Student: The target is bacterial large ribosomal subunit protein bL21: MFAIIETGGKQIKVEEGQEIFVEKLDVNEGDTFTFDKVLFVGGDSVKVGAPTVEGATVTATVNKQGRGKKITVFTYKRRKNSKRKKGHRQPYTKLTIDKINA

The starting antibody Fv is: VH: QVQLQQSGPGLVKPSQTLSLTCGISGDSGNTVYYQWNWLRQSPSRGLEWLGRTYKESSWINDYAVSMKSRITINPDTSRNQFSLQLNSVTPEDTAVYYCARLSVTLDDDGFPIEHVWGRGTLVTVSS VL: QSVLTQPPSASGTPGQRVTISCSGSSSLSGDFSVNWYQQVPGKPPKLLIYYNRARLSGVSDRFSGSKSGTSASLAISGLQSEDEADYYCEAWDSSLKQSVFGGGTKLTVL

A model of the two together, with the target as the first chain:
């Protein structure tokens, strides 16, 4: 089972136990965070949001707040244009996906 | 553009095994989810779902309860195909058989859903 | 066993709104969700509406879906002659892990 969530203006495919890097969230290391913008749940039953799947959430544990890593969430549709940056380190939040609640 | 190509015999004798294959071409590669379905349609039974296969960590098959004792669906990723076997056929299995693929892609503007059908294969079960 | 019931026929005149009902038996699971298909004679079915309300790409906004409990409806507004087709509802039974189709509704445009 997987979900597609929206965070930081990006759509991300997630699975339980997966480590992900997202645009910095206002959270502390060790916190539990809940993604409430679930757009799609895939598995034995497919659920499609209009725009979100009602009642669906993804819970995660905050592992790290950091800077200086390229935060590129690989999606199945690759972005064709690199974004121009001023050469500064990008803030990010690292999380481990705990559970997809669908 | 994704296309499904069905192949298999149009005439099968009673008690034998019906075997069909469905090949895929034109996949654009950004698919984050897909499932492969077999269906059939006849005047007497209408449109019937037979079963599906999809992959998580391994291939998962779901079969219609009425078909479980006779049906097998197998993926063949090396040939970009998947197959249907239906054992012990009777004349009541005469129908147009379809393969269909539900897929989801992930792009910058969303996650478009595609549902593509093969053209259908008429299978007649007769002696 | 799970059953989806549709009226065998429906009709309307060009420009009118038509609805096609789909009623599920109480034995369907609590995750009752409905897909809608259009089938023009001689062609395979085409998915119009997925998961109650989501229109597929290229499907006119004249087509809309709705659901209440174990009952669902497909609405076609601004009826056109090319809408004359068979329409099927489909639901997933999560307890039996199978899909079921309704018997279909033949829509005639008068």
């Amino acid at each position: 089972m997987f979900a597609i969530i929206e965070t930081g203006g990006k759509q991300i495919k997630v699975e339980e136990g997966q480590e992900i890097f997202v645009e910095k969230l206002d959270v502390n290391e060790g916190d539990t965070f809940t993604f409430d913008k679930v757009l799609f749940v895939g598995g034995d039953s497919v659920k499609v949001g209009a725009p979100t799947v009602e009642g669906a959430t993804v819970t995660a544990t905050v592992n790290k707040q950091g800077r200086g890593k390229k935060i590129t969430v690989f999606t199945y549709k690759r972005r064709k244009n690199s974004k121009r940056k001023k050469g500064h380190r990008q803030p990010y939040t690292k999380l481990t996906i705990d559970k997809i609640n669908a | 553009q994704v296309q499904l190509q069905q192949s298999g015999p149009g005439l099968v004798k009673p008690s034998q095994t019906l075997s069909l294959t469905c090949g895929i071409s034109g996949d654009s590669g950004n698919t984050v989810y897909y499932q492969w379905n077999w269906l059939r349609q006849s005047p007497s039974r209408g449109l019937e779902w037979l079963g599906r296969t999809y992959k998580e960590s391994s291939w998962i098959n779901d079969y219609a309860v009425s078909m479980k004792s006779r049906i097998t669906i197998n993926p063949d990723t090396s040939r970009n195909q998947f197959s249907l076997q239906l054992n012990s056929v009777t004349p009541e299995d005469t129908a147009v058989y379809y393969c269909a693929r539900l897929s989801v892609t992930l792009d910058d503007d969303g996650f478009p859903i595609e549902h593509v059908w093969g053209r259908g294969t008429l299978v007649t079960v007769s002696s | 066993q799970s059953v989806l019931t549709q009226p065998p026929s429906a009709s309307g005149t060009p420009g009118q709104r038509v609805t096609i009902s789909c009623s599920g038996s109480s034995s369907l699971s609590g995750d009752f969700s409905v897909n809608w298909y259009q089938q023009v004679p001689g062609k395979p079915p085409k998915l119009l509406i997925y998961y109650n309300r989501a229109r597929l790409s290229g499907v006119s906004d004249r087509f809309s879906g709705s659901k209440s409990g174990t009952s669902a409806s497909l609405a076609i507004s601004g009826l056109q002659s090319e809408d004359e087709a068979d329409y099927y509802c489909e639901a997933w039974d999560s307890s039996l892990k199978q899909s079921v189709f309704g018997g279909g509704t033949k829509l005639t445009v008068l």

Where do they meet?

Tutor: On strands carrying F2, I4, Q11, K13, L39 and F40, and a stretch running from G42 past D44 to V48. Every structure and binding effect here is a computed prediction, not a measurement. H: and L: mark the antibody's heavy and light chains, each numbered sequentially; unprefixed residues are the target's.

Student: Is H:I113->L likely to harm binding?

Tutor: No, it is likely beneficial, and becomes the baseline. Both side chains rest against V48 from CDR-H3, so the contacts don't explain the gain; leucine's shape may simply fit better.

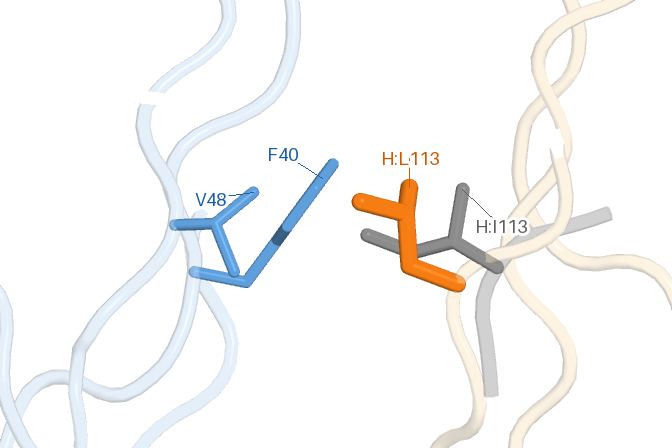
H:I113->L near F40 and V48, with the old side chain gray, the new orange and target residues blue. In every panel, a dashed line is a polar contact in that particular model; only those that persist from model to model count as bonds in the text.

Student: Is L:K97->Q beneficial, detrimental or neutral?

Tutor: Predicted to be strongly detrimental, with no reliable binding pose. This CDR-L3 lysine only grazes D44 in the baseline, though it forms a salt bridge there in the starting design. Losing its charge may matter, but such light contact hardly explains so large a drop.

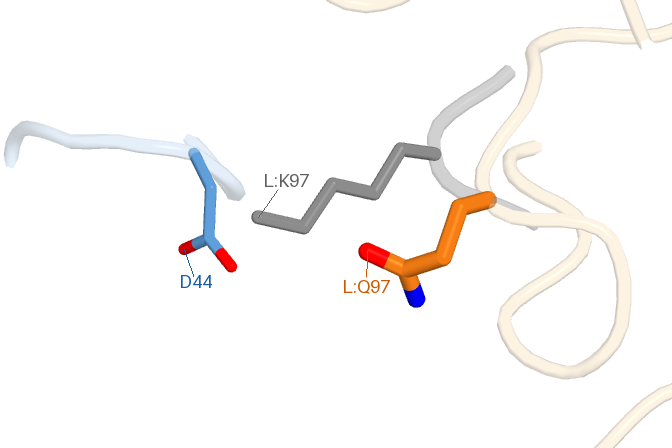
L:K97->Q near D44.

Student: Does H:V104->T + H:D108->W + L:Y51->E cost us binding?

Tutor: Yes, a large predicted loss, and the pose becomes uncertain. H:V104 lies against F40, L:Y51 covers K47, V48 and V53, and H:D108 has no stable partner. More polar side chains may suit those greasy contacts poorly, but no swap can be blamed individually.

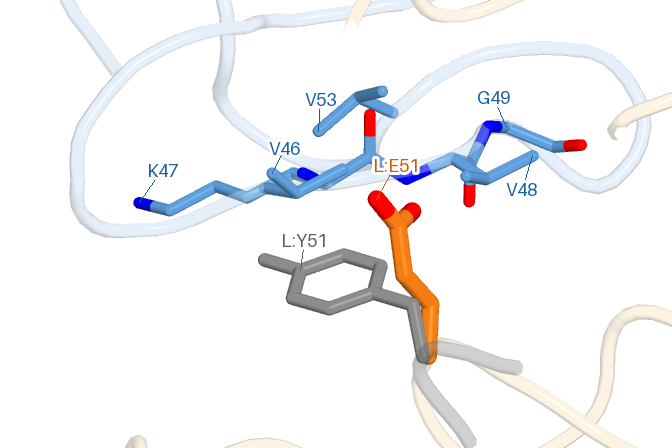
L:Y51->E overlaid on the baseline pose, near K47, V48 and V53.

Student: Would H:Y54->W + H:L106->E + L:R53->H hurt?

Tutor: Yes, probably badly; the mutant cannot be placed with confidence. In the baseline, H:Y54 hydrogen-bonds to the D44 backbone, H:L106 touches I4, and L:R53 pairs with E54. Disturbing that bond, putting charge by I4 or losing the salt bridge could each contribute.

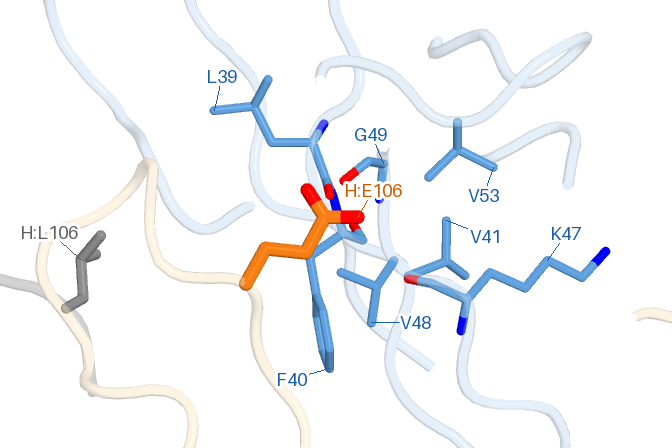
H:L106->E overlaid on the baseline pose, with target residues including L39, F40 and V48.

Student: How would you label H:Y33->L + H:F111->G + L:Y50->E?

Tutor: Heavily detrimental in the prediction, with no trustworthy pose. The swaps remove aromatic rings from across the hydrophobic surface: H:Y33 on F2 and V46, H:F111 on I4, L39 and F40, and L:Y50 on V46 and V48. Their separate effects are unknown.

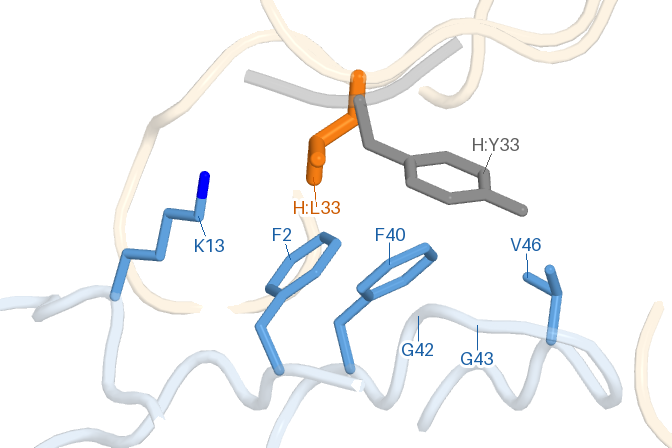
H:Y33->L overlaid on the baseline pose, near F2, G43 and V46.

Student: Do we lose anything with H:Y33->W + H:Q35->I + H:P112->S?

Tutor: No, predicted binding gains greatly, and this becomes the baseline. In CDR-H1, tryptophan gives up tyrosine's hydrogen bond to the G43 backbone but spreads over F2, F40, G42, G43 and V46. Glycines leave room for a broad ring to lie close. H:I35 just brushes V46, and position H:112 has no lasting contact either way. Elsewhere, L:W92 gains a hydrogen bond to S45 while H:V32 loses one to K13. This mutant alone cannot apportion the credit.

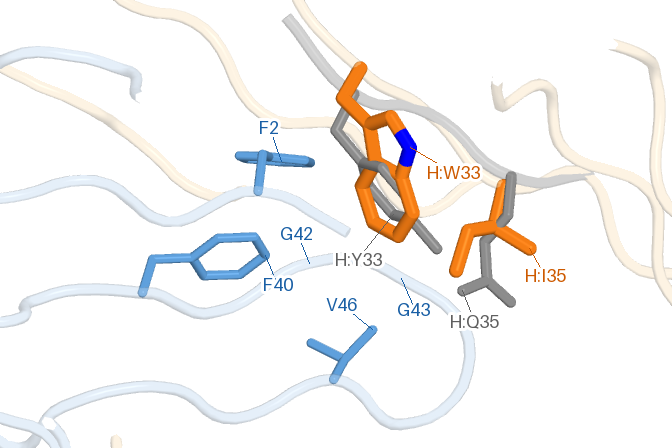
H:Y33->W + H:Q35->I near F2, F40 and V46, with the old binder overlaid on the new pose.

Student: Is H:T31->I likely to be harmful?

Tutor: Yes, likely very harmful, leaving no dependable pose. This CDR-H1 threonine has no steady hold on the target, so contacts don't explain it. Perhaps it helps shape the loop carrying H:W33.

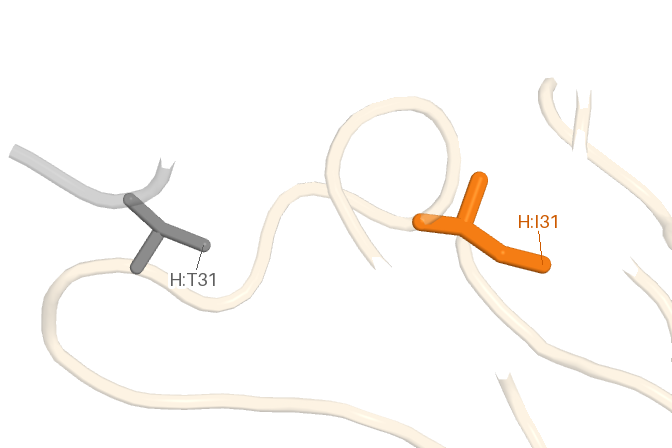
H:T31->I overlaid on the baseline pose, with no target residue close enough to draw.

Student: Which label fits L:D31->S?

Tutor: Neutral, by prediction. Neither residue engages the target consistently from CDR-L1, so the charge seems dispensable. The baseline stays.

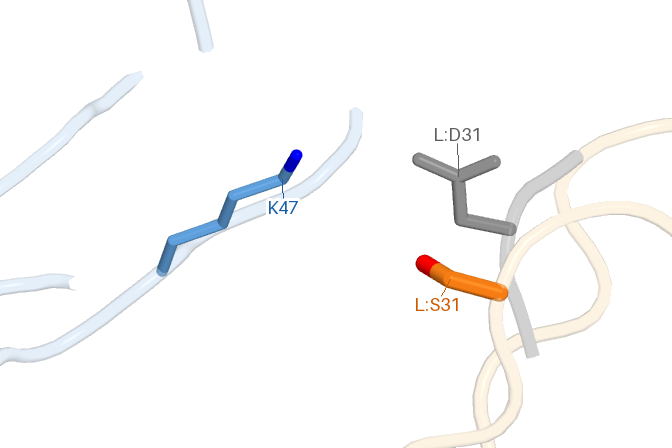
L:D31->S with K47.

Student: Does H:L106->F cost anything?

Tutor: No, predicted binding holds about level. Leucine touches Q11; phenylalanine also reaches I4 and I12, while L:R53 picks up A50. The extra contact brings no clear advantage, so leucine stays.

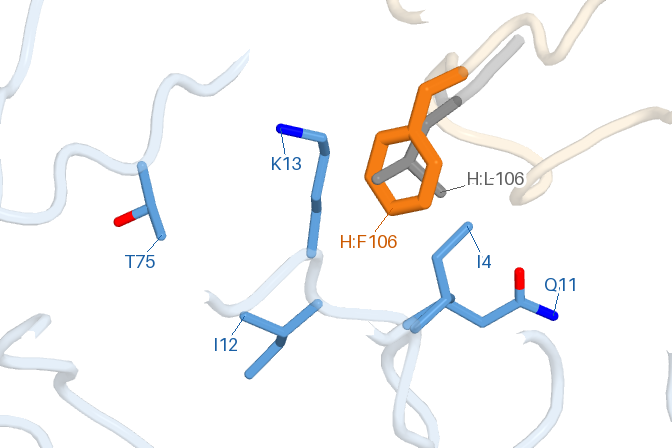
H:L106->F near I4, Q11 and I12.

Student: Is harm likely from H:L106->I + H:L113->S + L:Y51->D?

Tutor: Yes, a large loss is expected. H:I106 adds I4, but H:S113 barely reaches V48, where leucine meets both F40 and V48. L:D51 trades tyrosine's packing on K47 and V48 for a salt bridge to K47. Plausibly, that cannot repay the uncovering of hydrophobic surface.

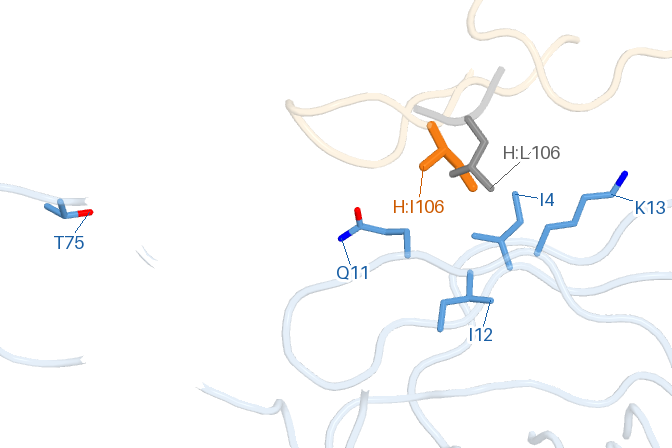
H:L106->I near I4 and Q11.

Student: What is your label for H:W33->Y + H:V104->A + L:A54->K?

Tutor: Detrimental, by a wide predicted margin. Tyrosine regains the G43 backbone bond with a smaller ring, alanine still touches F40 with less bulk, and L:K54 keeps V48 while adding A50. The L:W92 bond to S45 disappears. Thinner packing around F40 may be responsible, but the swaps are confounded.

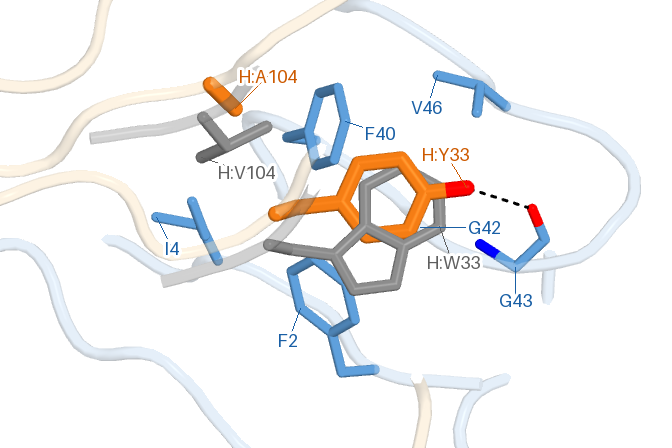
H:W33->Y + H:V104->A near F2, F40 and V46.

Student: Does H:W33->Y alone cost us binding?

Tutor: Yes, predicted binding is plainly lost. Tyrosine hydrogen-bonds to the G43 backbone but no longer packs on G43 or V46, and H:L113 slips off F40. This isolates tryptophan's value, suggesting broad coverage outweighs the bond. The drop is smaller than the previous mutant's, so the other swaps there probably add harm.

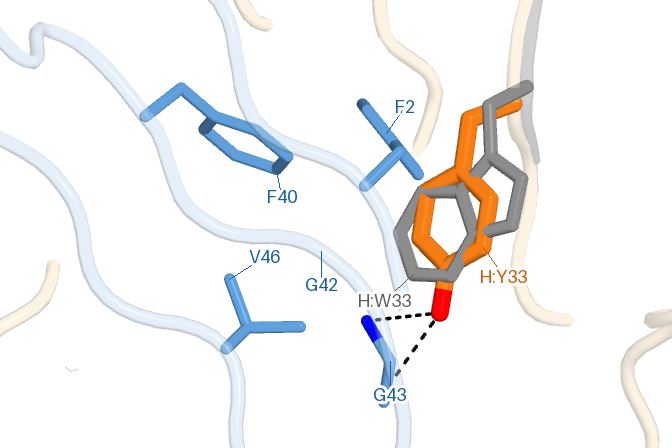
H:W33->Y near F2, F40, G43 and V46.

Student: Is H:D108->R + H:F111->T + L:Y51->K likely to do damage?

Tutor: Yes, likely severe damage. H:T111 adds a hydrogen bond to Q11 but abandons L39. L:K51 leaves K47 and V48, perhaps repelled by K47, and H:R108 finds no regular partner. H:W33 also comes away from F40, G42 and G43. Together, the new polar bonds appear a poor trade for aromatic packing.

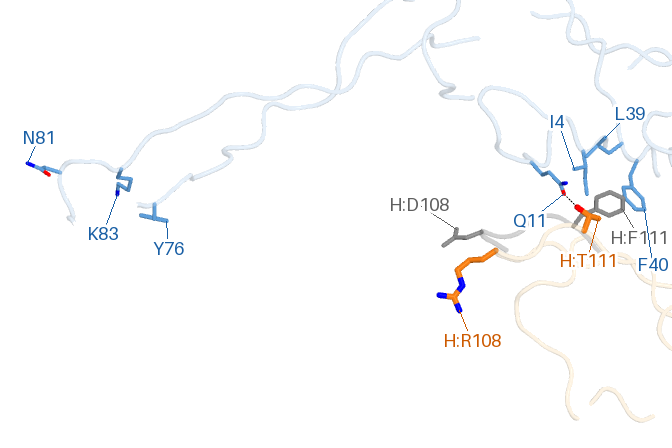
H:F111->T + H:D108->R with target residues including I4, Q11, L39 and F40.

Student: Pick a label for H:I35->L + H:Y54->R + H:E56->Y.

Tutor: Detrimental, a clear predicted drop. In CDR-H2, H:R54 exchanges packing on G43 and D44 for a salt bridge to D44. H:Y56 replaces a bond to the M1 backbone with contacts on M1, F2, G42 and G43, while H:L35 still only skims V46. H:W33 loses G42, G43 and V46, so the new tyrosine may compete for its space.

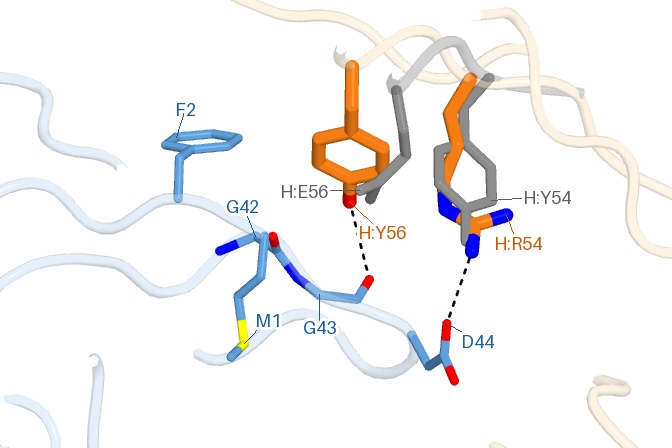
H:E56->Y + H:Y54->R near M1, F2, G42, G43 and D44.

Student: Is there a cost to H:E56->S + H:F111->W + L:K97->S?

Tutor: Yes, predicted binding falls. The serines forfeit the M1 backbone bond and the D44 salt bridge, although a pose survives without the lysine. H:W111 keeps phenylalanine's contacts and reaches V48, but H:L113 loses V48 and L:W92 loses its S45 bond. Either crowding or the missing polar contacts could explain it.

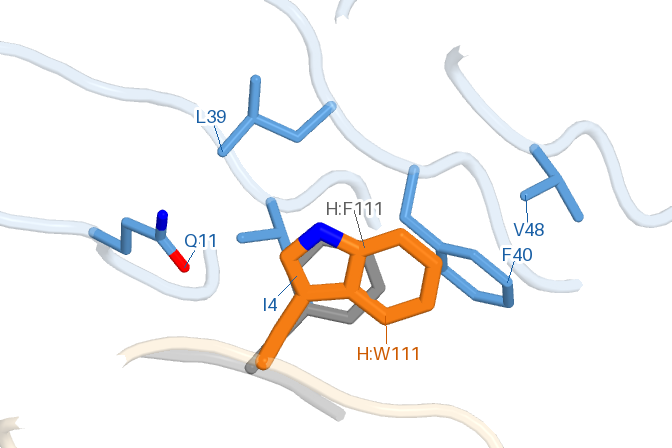
H:F111->W near I4, L39, F40 and V48.

Student: Is H:W33->A + H:F111->L + L:Y51->D likely harmful?

Tutor: Yes, likely very much so, and no convincing pose emerges. Rings vanish from the F2 patch, the I4 and L39 patch, and V48 at once, probably leaving too little hydrophobic contact.

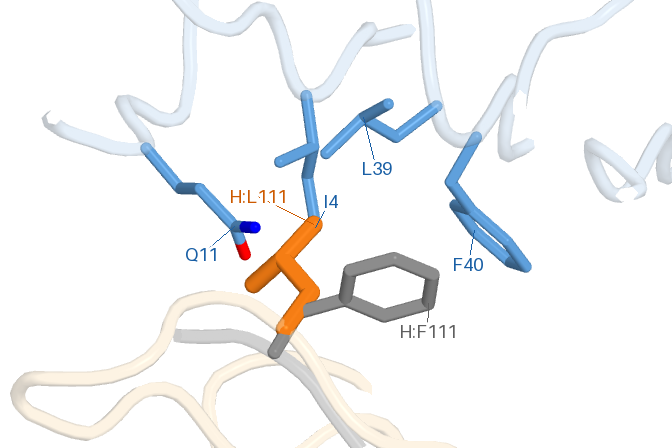
H:F111->L overlaid on the baseline pose, near I4, L39 and F40.

Student: Which design comes out best?

Tutor: The one carrying H:I113->L + H:Y33->W + H:Q35->I + H:P112->S, predicted to bind far better than the start, with a confidently modelled interface: VH: QVQLQQSGPGLVKPSQTLSLTCGISGDSGNTVWYIWNWLRQSPSRGLEWLGRTYKESSWINDYAVSMKSRITINPDTSRNQFSLQLNSVTPEDTAVYYCARLSVTLDDDGFSLEHVWGRGTLVTVSS VL: QSVLTQPPSASGTPGQRVTISCSGSSSLSGDFSVNWYQQVPGKPPKLLIYYNRARLSGVSDRFSGSKSGTSASLAISGLQSEDEADYYCEAWDSSLKQSVFGGGTKLTVL

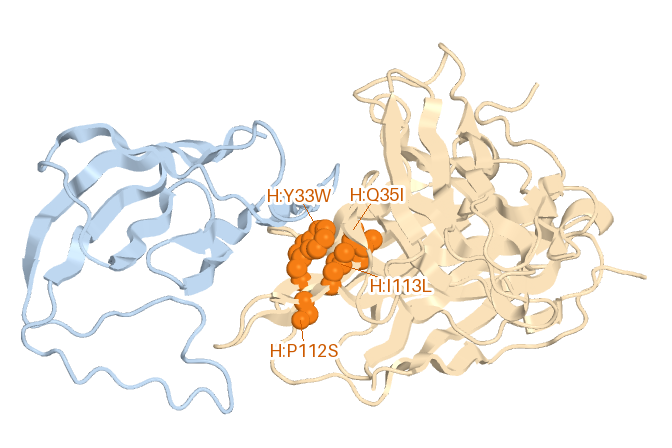
The final complex, target pale blue and binder pale orange, with changed side chains as orange spheres.

Student: So what does this target want?

Tutor: The predictions favor broad hydrophobic coverage. Single swaps support tryptophan at H:33, across F2, F40, G42, G43 and V46, and leucine at H:113, by F40 and V48. Combined swaps suggest, less firmly, keeping H:F111 on I4, L39 and F40, H:V104 on F40, and L:Y50 and L:Y51 around V48.

Around that core, they favor retaining L:K97 and H:Y54 at D44, H:E56 at M1, and H:T31 despite its lack of contact. L:31 tolerates serine and H:106 phenylalanine. Avoid shrinking the core rings, crowding H:W33, or trading hydrophobic packing for charge, even when a salt bridge forms.